How can a small protein hold on to a surface where greasy side chains lie among charged and polar ones? Covering nonpolar groups is generally favorable, but covering a polar group takes away its water and calls for a partner in return. This site, on a DUF6283 family protein from Glycomyces, poses both problems across a helical patch and a neighboring loop.

The target sequence: MPHRTPPPSNDARAATDPEWVCEDPGGVWGVVRVDNAAGYRRTPCDTCPWRKDAPLGVFPDSVFESSRHTSVHQDWDGVIPNRFGCHSTAPGTGAKASLTCAGFLAVAGHENIGVRLSVLNGSIAPEALQPGDDWPELYSSYDEMAEANRAANAMKRGDR

The starting binder, a 91-residue minibinder: QLHIELKAIDAEDENFEEQVEEMVDELRELIPKSKGEYLEKLYNAFMLRYINVSFDVVVSKKLSEKEKERKLKILDEAKDELEKLFEEYSQ

Predicted structure:
């Protein structure tokens, strides 16, 4: 079963859940909404796209277009941006709430004003904004990660 | 579109308190002359600067904990004063 299996039918979060913004029609990826206080991952999951050792070409280009706003500095108009979510805590996975991705926090969390606010109010530890000592190597930026994936997707569509 | 750019504040600068006071002085002048959409944009610019500078203090590896506490207090006092001024000129 794809991980897009709908959450339990009696969960209002599942029917109209603002925690996920799925921008890919067949997508398995989402963003964590700004007012999710459920927390964050402390280490990158095995499939975290922020890891340089993650398989490339797994996610379509549209996933990286839809998630860019979480991870690149933007002028602020008073609206708290979404955060990059951990797929292992998406609606329908049995998790009670979506968690913010550890790789995202370590590499790009400082670009996100919602994350900055969470650090100021103590709900995210400042240590989460840098990789841990034993972590796999991460991309240095969102754009580096996205370009590696776009290049791999182009190779799949292009020559043999 | 009207762009609002406040004076820079460097969390690790020895002149930090003077830099914060310069921002406060600029806003004391601008807020009473502002209304409607411009006042809202000015508030957003101030809040962005306050959040970003406060964050830079908190995450600094160069500042001692005592210095962080002092600088955050300076920022919070400035914010409290300016919030009152923004509220006074809101409609």
């Amino acid at each position: 079963m794809p991980h897009r299996t709908p959450p339990p039918s009696n969960d209002a979060r599942a029917a109209t859940d603002p925690e996920w913004v799925c921008e890919d029609p067949g997508g398995v990826w989402g963003v964590v909404r700004v007012d999710n206080a459920a927390g964050y991952r402390r280490t990158p999951c095995d499939t975290c796209p922020w890891r340089k050792d993650a398989p490339l070409g797994v996610f379509p280009d549209s996933v990286f277009e839809s998630s860019r706003h979480t991870s690149v500095h933007q002028d602020w108009d008073g609206v708290i941006p979404n955060r990059f979510g951990c797929h292992s805590t998406a609606p329908g996975t049995g998790a009670k709430a979506s968690l913010t991705c550890a790789g995202f926090l370590a590499v790009a969390g400082h670009e996100n004003i919602g994350v900055r606010l969470s650090v100021l109010n103590g709900s995210i530890a400042p240590e989460a904004l840098q990789p841990g000592d034993d972590w796999p190597e991460l991309y240095s930026s969102y754009d580096e990660m996205a370009e590696a994936n776009r290049a791999a997707n182009a190779m799949k569509r292009g020559d043999r | 579109q009207l762009h609002i750019e406040l004076k820079a504040i460097d969390a690790e600068d020895e002149n930090f308190e003077e830099q914060v006071e310069e921002m406060v002085d600029e806003l004391r002048e601008l807020i009473p002359k502002s209304k409607g959409e411009y006042l809202e944009k000015l508030y957003n610019a101030f809040m962005l600067r306050y959040i970003n500078v406060s964050f830079d203090v908190v995450v600094s590896k160069k500042l001692s904990e005592k210095e962080k506490e002092r600088k955050l207090k300076i920022l919070d006092e400035a914010k409290d004063e300016l919030e009152k001024l923004f509220e006074e000129y809101s409609q």

The target's loop runs from H73 to G78, and its helical patch includes H110, I113, R116, L117, V119, L120 and L129. The binder meets them with its second helix. Every structure here, and every gain, loss or tie, is computed rather than measured. Edits always refer to the binder, and each candidate is built from and compared with the working design, the best one so far.

## Candidate 1

Would S54N+F55L+V59E likely compromise the binder's hold on the target? Yes, the predicted loss is large. In the starting design, S54 rests against the target's L120, F55 lies among its H110, R116, V119 and L129, and V59 grazes its V119 and P126. The candidate has no reliable pose, so its new contacts are unknown and no single edit can be blamed.

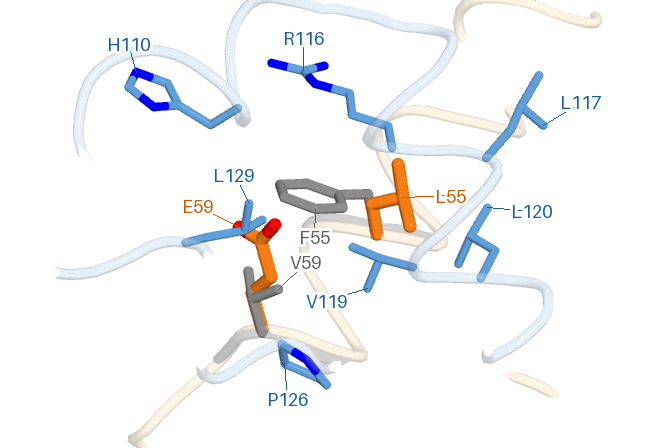
F55L and V59E laid onto the earlier pose near target R116, V119 and P126, with old side chains gray, new ones orange and target residues blue. Only one of the repeated predictions is pictured each time, with dashes for its possible hydrogen bonds; the text follows the consensus of the predictions, so the two can differ.

## Candidate 2

Is F55L alone likely to harm binding? Yes, severely, and again no trustworthy pose emerges. Leucine keeps the hydrophobic character of F55 but is smaller and branched. The result suggests that the space among the target's H110, R116, V119 and L129 needs more than a greasy side chain, perhaps the broad face of a ring.

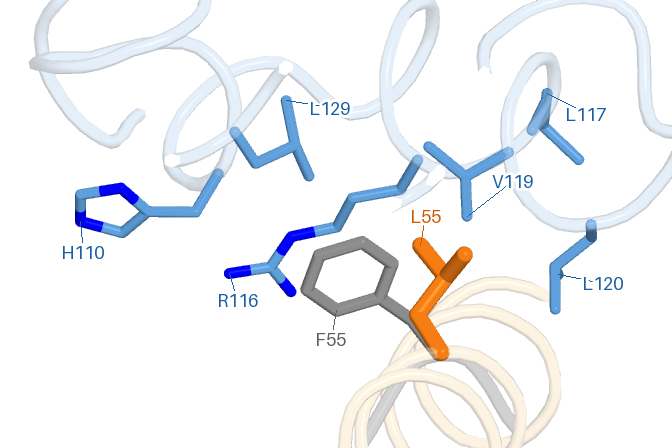
F55L laid onto the earlier pose, with target H110, R116, V119 and L129.

## Candidate 3

Gain, loss or no change from F55H? A predicted loss, with no dependable pose. Histidine offers a flat ring, but one smaller and more polar than phenylalanine's. It may be a poor partner for the target's V119 and L129, which offer its nitrogens no side-chain hydrogen bonds.

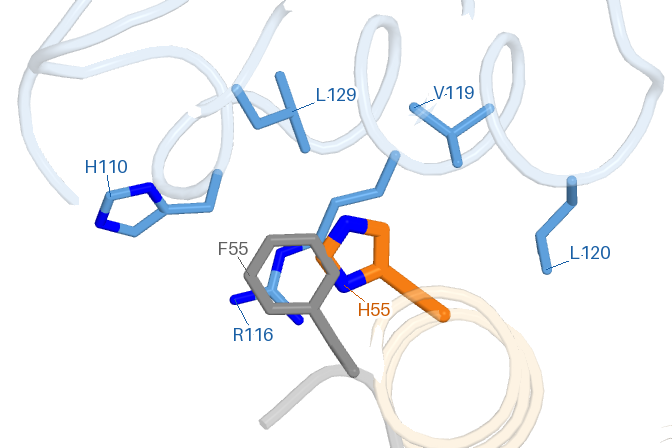
F55H with target H110, R116, V119 and L129.

## Candidate 4

Is the N44L variant worse at binding than the working design? No, it is predicted to be better. N44 only brushes the target's W76, D77 and G78, whereas leucine settles against them. A nonpolar side chain probably covers the tryptophan and the adjoining loop more readily than an amide that favors water. N44L is carried forward.

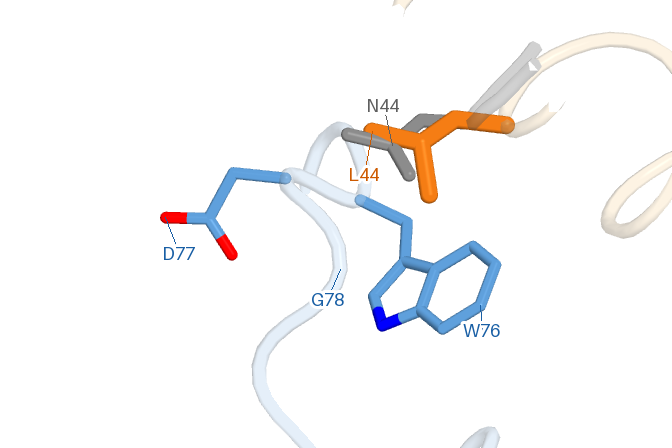
N44L beside target W76, D77 and G78.

## Candidate 5

Is binding diminished in the E37K+L48E variant? No, it is predicted to be enhanced. Binder position 37 makes no lasting target contact with either residue. L48 lies against the target's W76. Glutamate keeps that contact, reaches I113 and forms a hydrogen bond to the W76 backbone, despite coming close to the like charge of the target's D75.

The new bond is a plausible source of the gain, since leucine's side chain cannot make one, but the two edits are not separated. Both join the working design.

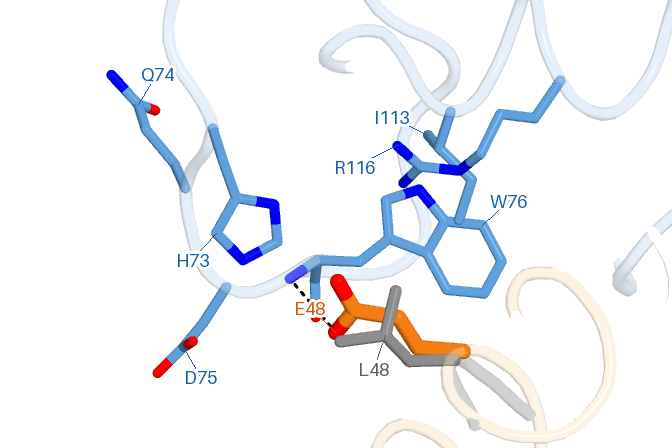
L48E near target D75, W76 and I113, with the old binder laid onto the new pose.

## Candidate 6

Would L72V likely compromise the hold on the target? Unlikely; the hold probably stays about the same. Position 72 is on the binder's third helix, where neither leucine nor valine keeps in touch with the target. The binder's L44 picks up a contact with target G78, without evident benefit. The edit is not kept.

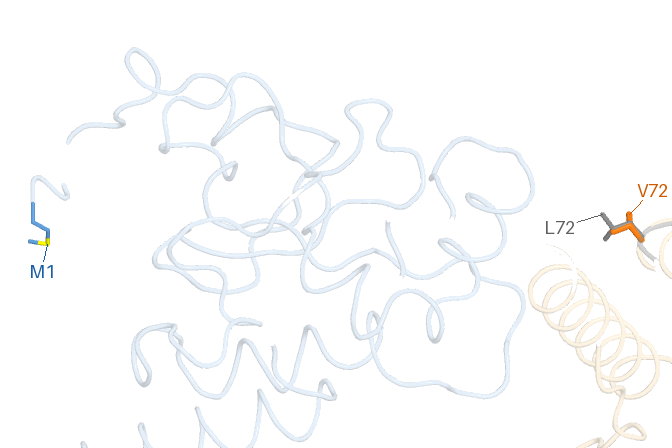
L72V with target M1.

## Candidate 7

Is L44E+M47F+E67K likely to be harmful to binding? Yes, likely harmful. Glutamate at 44 gives up leucine's contact with the target's W76 and lies against D77 and G78. F47 presses on W76, which M47 only skims, while position 67 stays clear of the target. Elsewhere, the binder's I51 reaches target L120, and its F55 loses target H110.

Trading a nonpolar contact for an acid beside D77 could explain the loss, though the edits cannot be judged individually. None is kept.

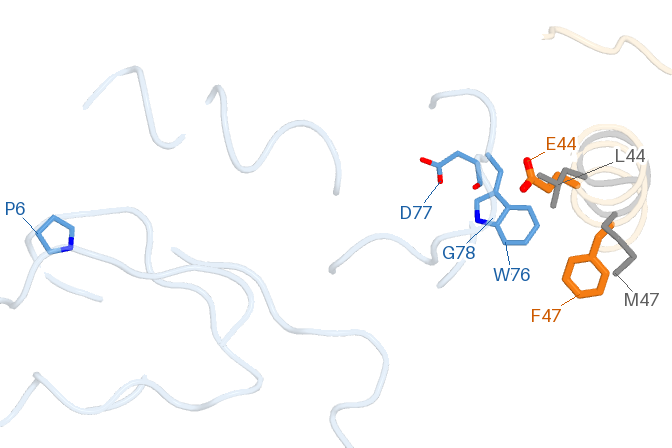
L44E and M47F beside target W76, D77 and G78.

## Candidate 8

Gain, loss or no change from K61N+D76E? Essentially no predicted change. K61, in a binder loop, forms a hydrogen bond to the target's Q130, and the shorter asparagine loses it. The binder's own position 76, on its third helix, has no persistent target contact before or after. The bond to Q130 appears dispensable, perhaps because water can replace it. The working design stands.

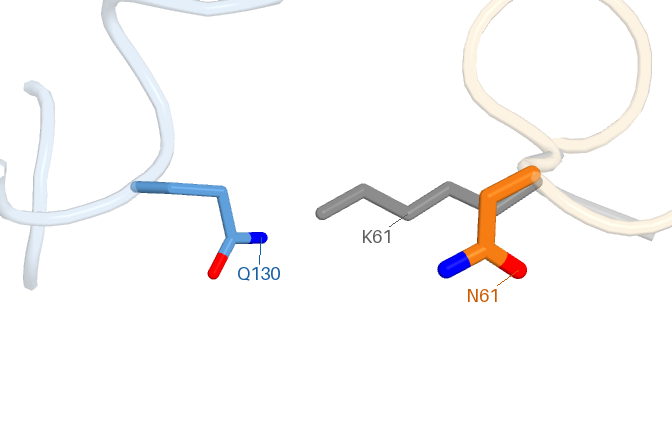
K61N with target Q130.

## Candidate 9

Is the M47P+S54H+V59T variant a worse binder than the working design? Yes, it is predicted to be far worse. The edited positions keep their partners: 47 skims the target's W76, 54 rests on L120, and 59 grazes V119 and P126. However, the binder's L44 loses target W76, and its V58 loses target L120.

Proline lacks the backbone hydrogen that a helix uses for bonding, so P47 may distort the binding helix. A bulkier residue at 54 could also contribute.

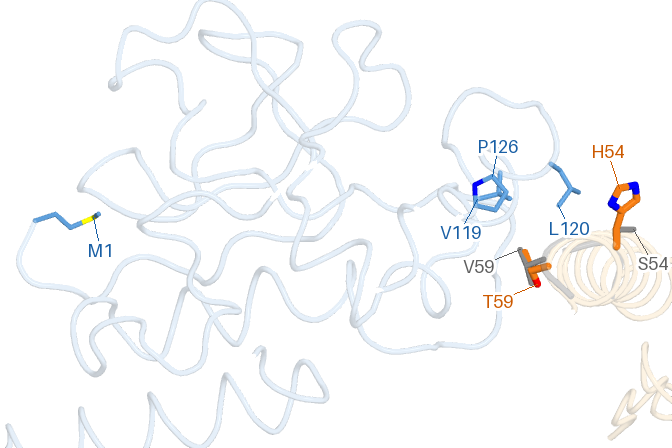
S54H and V59T near target V119, L120 and P126.

## Candidate 10

Is binding diminished in the I51M+L72S+D76K variant? Yes, the predicted drop is large. M51 keeps isoleucine's contacts with the target's I113 and L117 and adds W76, while binder positions 72 and 76 remain off the interface. These contacts do not explain the result. The flexibility of methionine, or an effect of the other edits on the binder's fold, might be responsible.

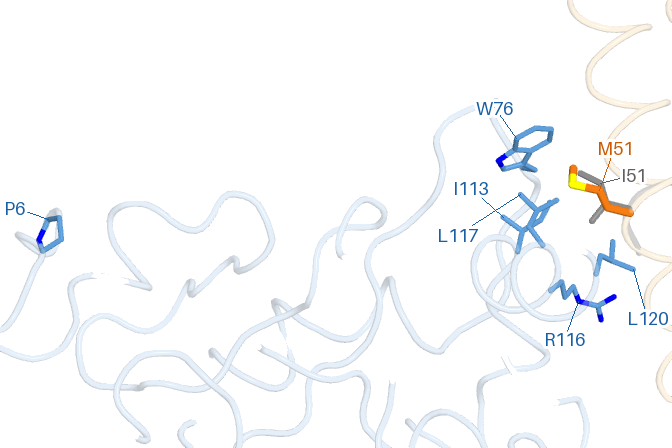
I51M among target W76, I113 and L117.

## Candidate 11

Would M47V+E48R likely compromise the binder's hold? Yes, it would probably loosen. V47 makes closer contact with the target's W76 than methionine does. R48, however, only brushes W76, losing glutamate's backbone hydrogen bond and its contact with I113, and the binder shifts position.

A positive charge might seem suited to the nearby target D75, but no salt bridge appears. Arginine's side chain cannot accept a hydrogen bond as glutamate's does, which may matter more, although M47V could share the blame.

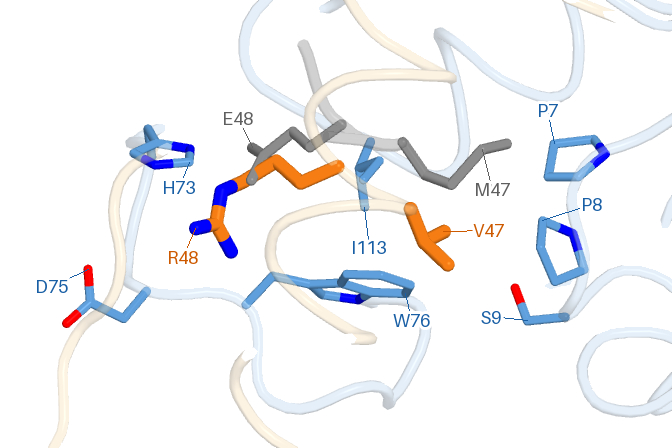
E48R and M47V near target D75, W76 and I113.

## Candidate 12

Is K79E likely to harm binding? No, it is likely neutral. This charge reversal is on the binder's third helix, and neither side chain holds a contact with the target. The binder's E48 gains a hydrogen bond to target H73 in this model, with no clear benefit. K79E is left behind.

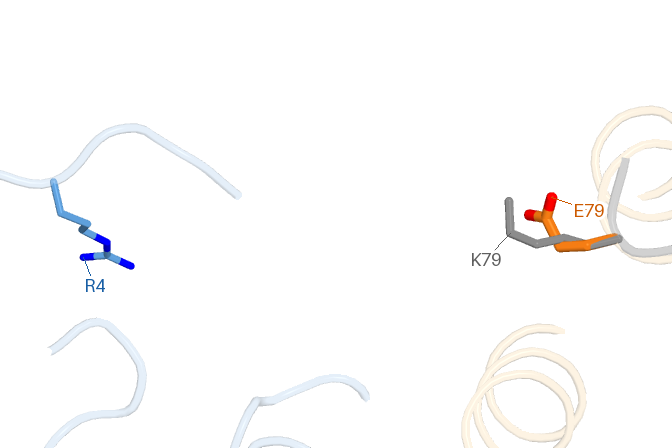
K79E with target R4.

## Candidate 13

Gain, loss or no change from L44W+I51V+N52K? A predicted gain. W44 spans the target's W76, D77 and G78, where leucine in the working design meets W76 and D77. The smaller V51 retains I113 and L117 and adds R116. K52 still lies against R116 but gives up asparagine's hydrogen bond to it. The binder's M47 also closes in on target W76.

The broad indole may cover the loop better, and valine may let the helix sit more snugly, but the credit belongs to the set. All three edits enter the working design.

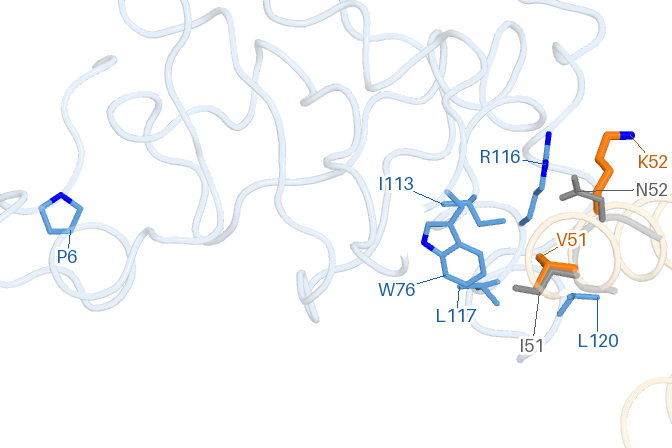
I51V and N52K near target I113, R116 and L117.

## Candidate 14

Is the E48L+F55I variant worse at binding than the working design? Yes, far worse by prediction, and no reliable pose is found. In the working design, E48 forms hydrogen bonds to the target's H73 and W76 backbone, which leucine cannot do. Isoleucine removes the ring lying among the target's H110, R116, V119 and L129. Either edit could hurt, and the F55L result makes the missing ring a strong suspect.

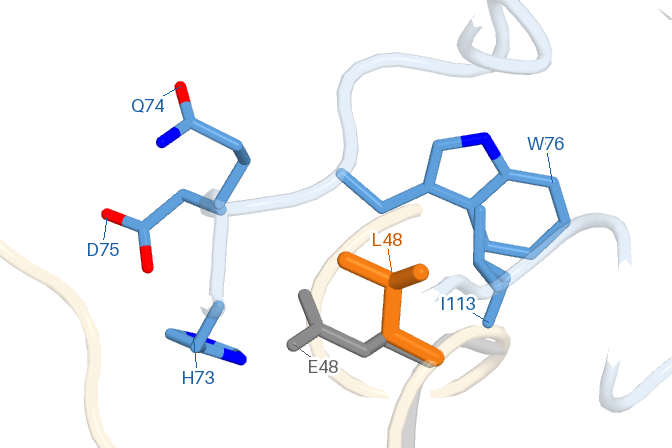
E48L laid onto the earlier pose near target H73, D75 and W76.

## Candidate 15

Is binding diminished in the E48F variant? Yes, it is predicted to weaken. Phenylalanine lies against the target's H73, W76 and I113, but the hydrogen bonds to H73 and the W76 backbone are gone. The binder's V51 also trades target R116 for W76.

With only one edit made, this is the clearest evidence about position 48. Polar partners for the loop seem to be worth more here than added nonpolar contact, even at the price of an acid near D75.

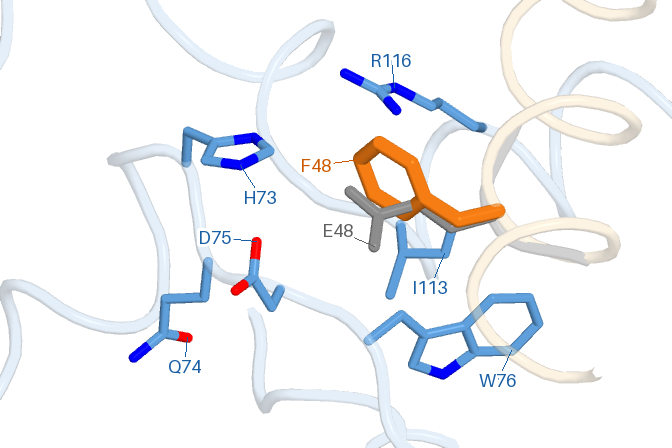
E48F among target H73, D75, W76 and I113.

## Candidate 16

Would F55M likely compromise the hold on the target? Yes, and the predicted loss is large. Methionine still touches the target's H110, R116, V119 and L129, and adds L120. Target R116 even gains a salt bridge with the binder's D56 and a backbone hydrogen bond with its K52, while the binder's V59 meets target P126.

The added contacts give no account of the loss. A thin, flexible chain can reach the same neighbors as a rigid ring, yet probably fills the space between them less well.

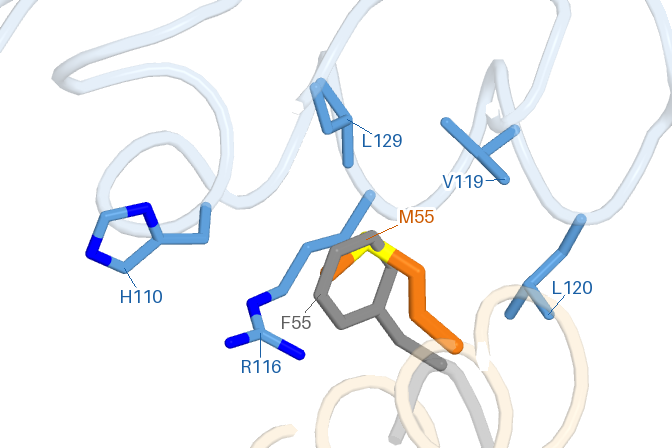
F55M among target H110, R116, V119, L120 and L129.

## Candidate 17

Is S54D+F55M likely to be harmful to binding? Yes, likely very harmful, and the model settles on no credible pose. Aspartate brings a charge to a position that rests on the target's nonpolar L120, and methionine again replaces the ring. Since F55M alone gives a large predicted loss, the cost of S54D remains unknown.

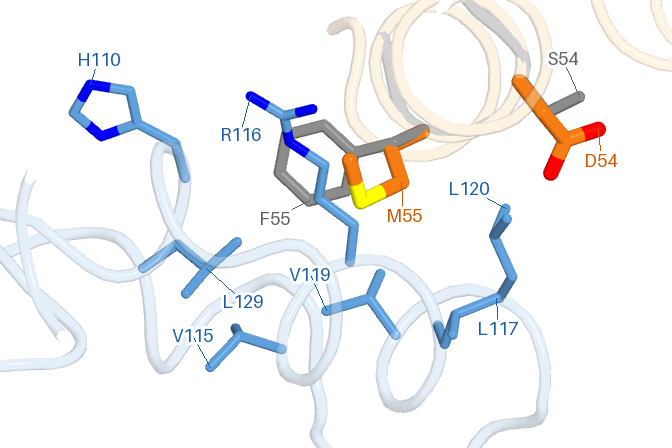
F55M and S54D laid onto the earlier pose near target R116, V119, L120 and L129.

## Candidate 18

Gain, loss or no change from F55K? A large predicted loss, with no convincing pose. Lysine removes the ring and would put a positive charge near the target's R116, in a space partly lined by V119 and L129. Both shape and charge probably count against it.

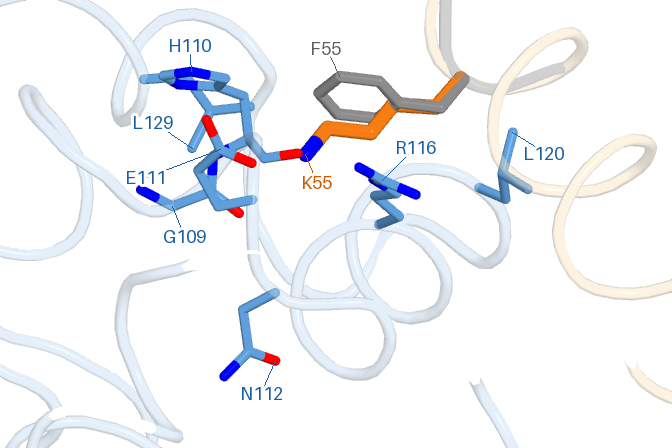
F55K laid onto the earlier pose near target H110, R116 and L129.

## What the target wants

The best design overall is candidate 13, which differs from the start by E37K+N44W+L48E+I51V+N52K. It is predicted to bind far better than the starting binder, and its interface is modelled with confidence.

Its sequence: QLHIELKAIDAEDENFEEQVEEMVDELRELIPKSKGKYLEKLYWAFMERYVKVSFDVVVSKKLSEKEKERKLKILDEAKDELEKLFEEYSQ

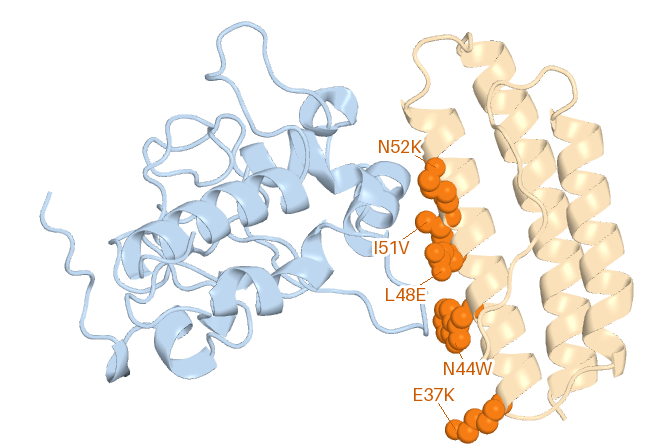
The final complex, with the target pale blue, the binder pale orange and the side chains that differ from the start as orange spheres.

The predictions favor a binder whose second helix bridges the target's loop and helical patch. Above all, they favor phenylalanine at binder position 55, against the target's H110, R116, V119 and L129. Leucine, histidine, methionine and lysine each fall short as single replacements.

At the target's loop, they favor a large nonpolar side chain at binder position 44 to cover W76, D77 and G78. Leucine helps on its own, and tryptophan belongs to the best combination. M47 adds contact with W76, and position 48 does best with glutamate, which forms hydrogen bonds to H73 and the W76 backbone.

Along the helical patch, the favored design places a branched hydrophobic residue at 51 against the target's I113 and L117, K52 against R116, and the compact S54 and V58 against L120. These choices are less certain, because none is tested alone. The hydrogen bonds from the original N52 and K61 appear dispensable, and the isolated edits on the third helix make little difference.

The predictions argue against removing the ring at 55 or trading the polar bonds at 48 for bulk. More tentatively, they disfavor an acid at 44, arginine at 48 and proline within the binding helix. They reward side chains whose shape and chemistry suit their spot, and extra contacts alone do not ensure a predicted gain.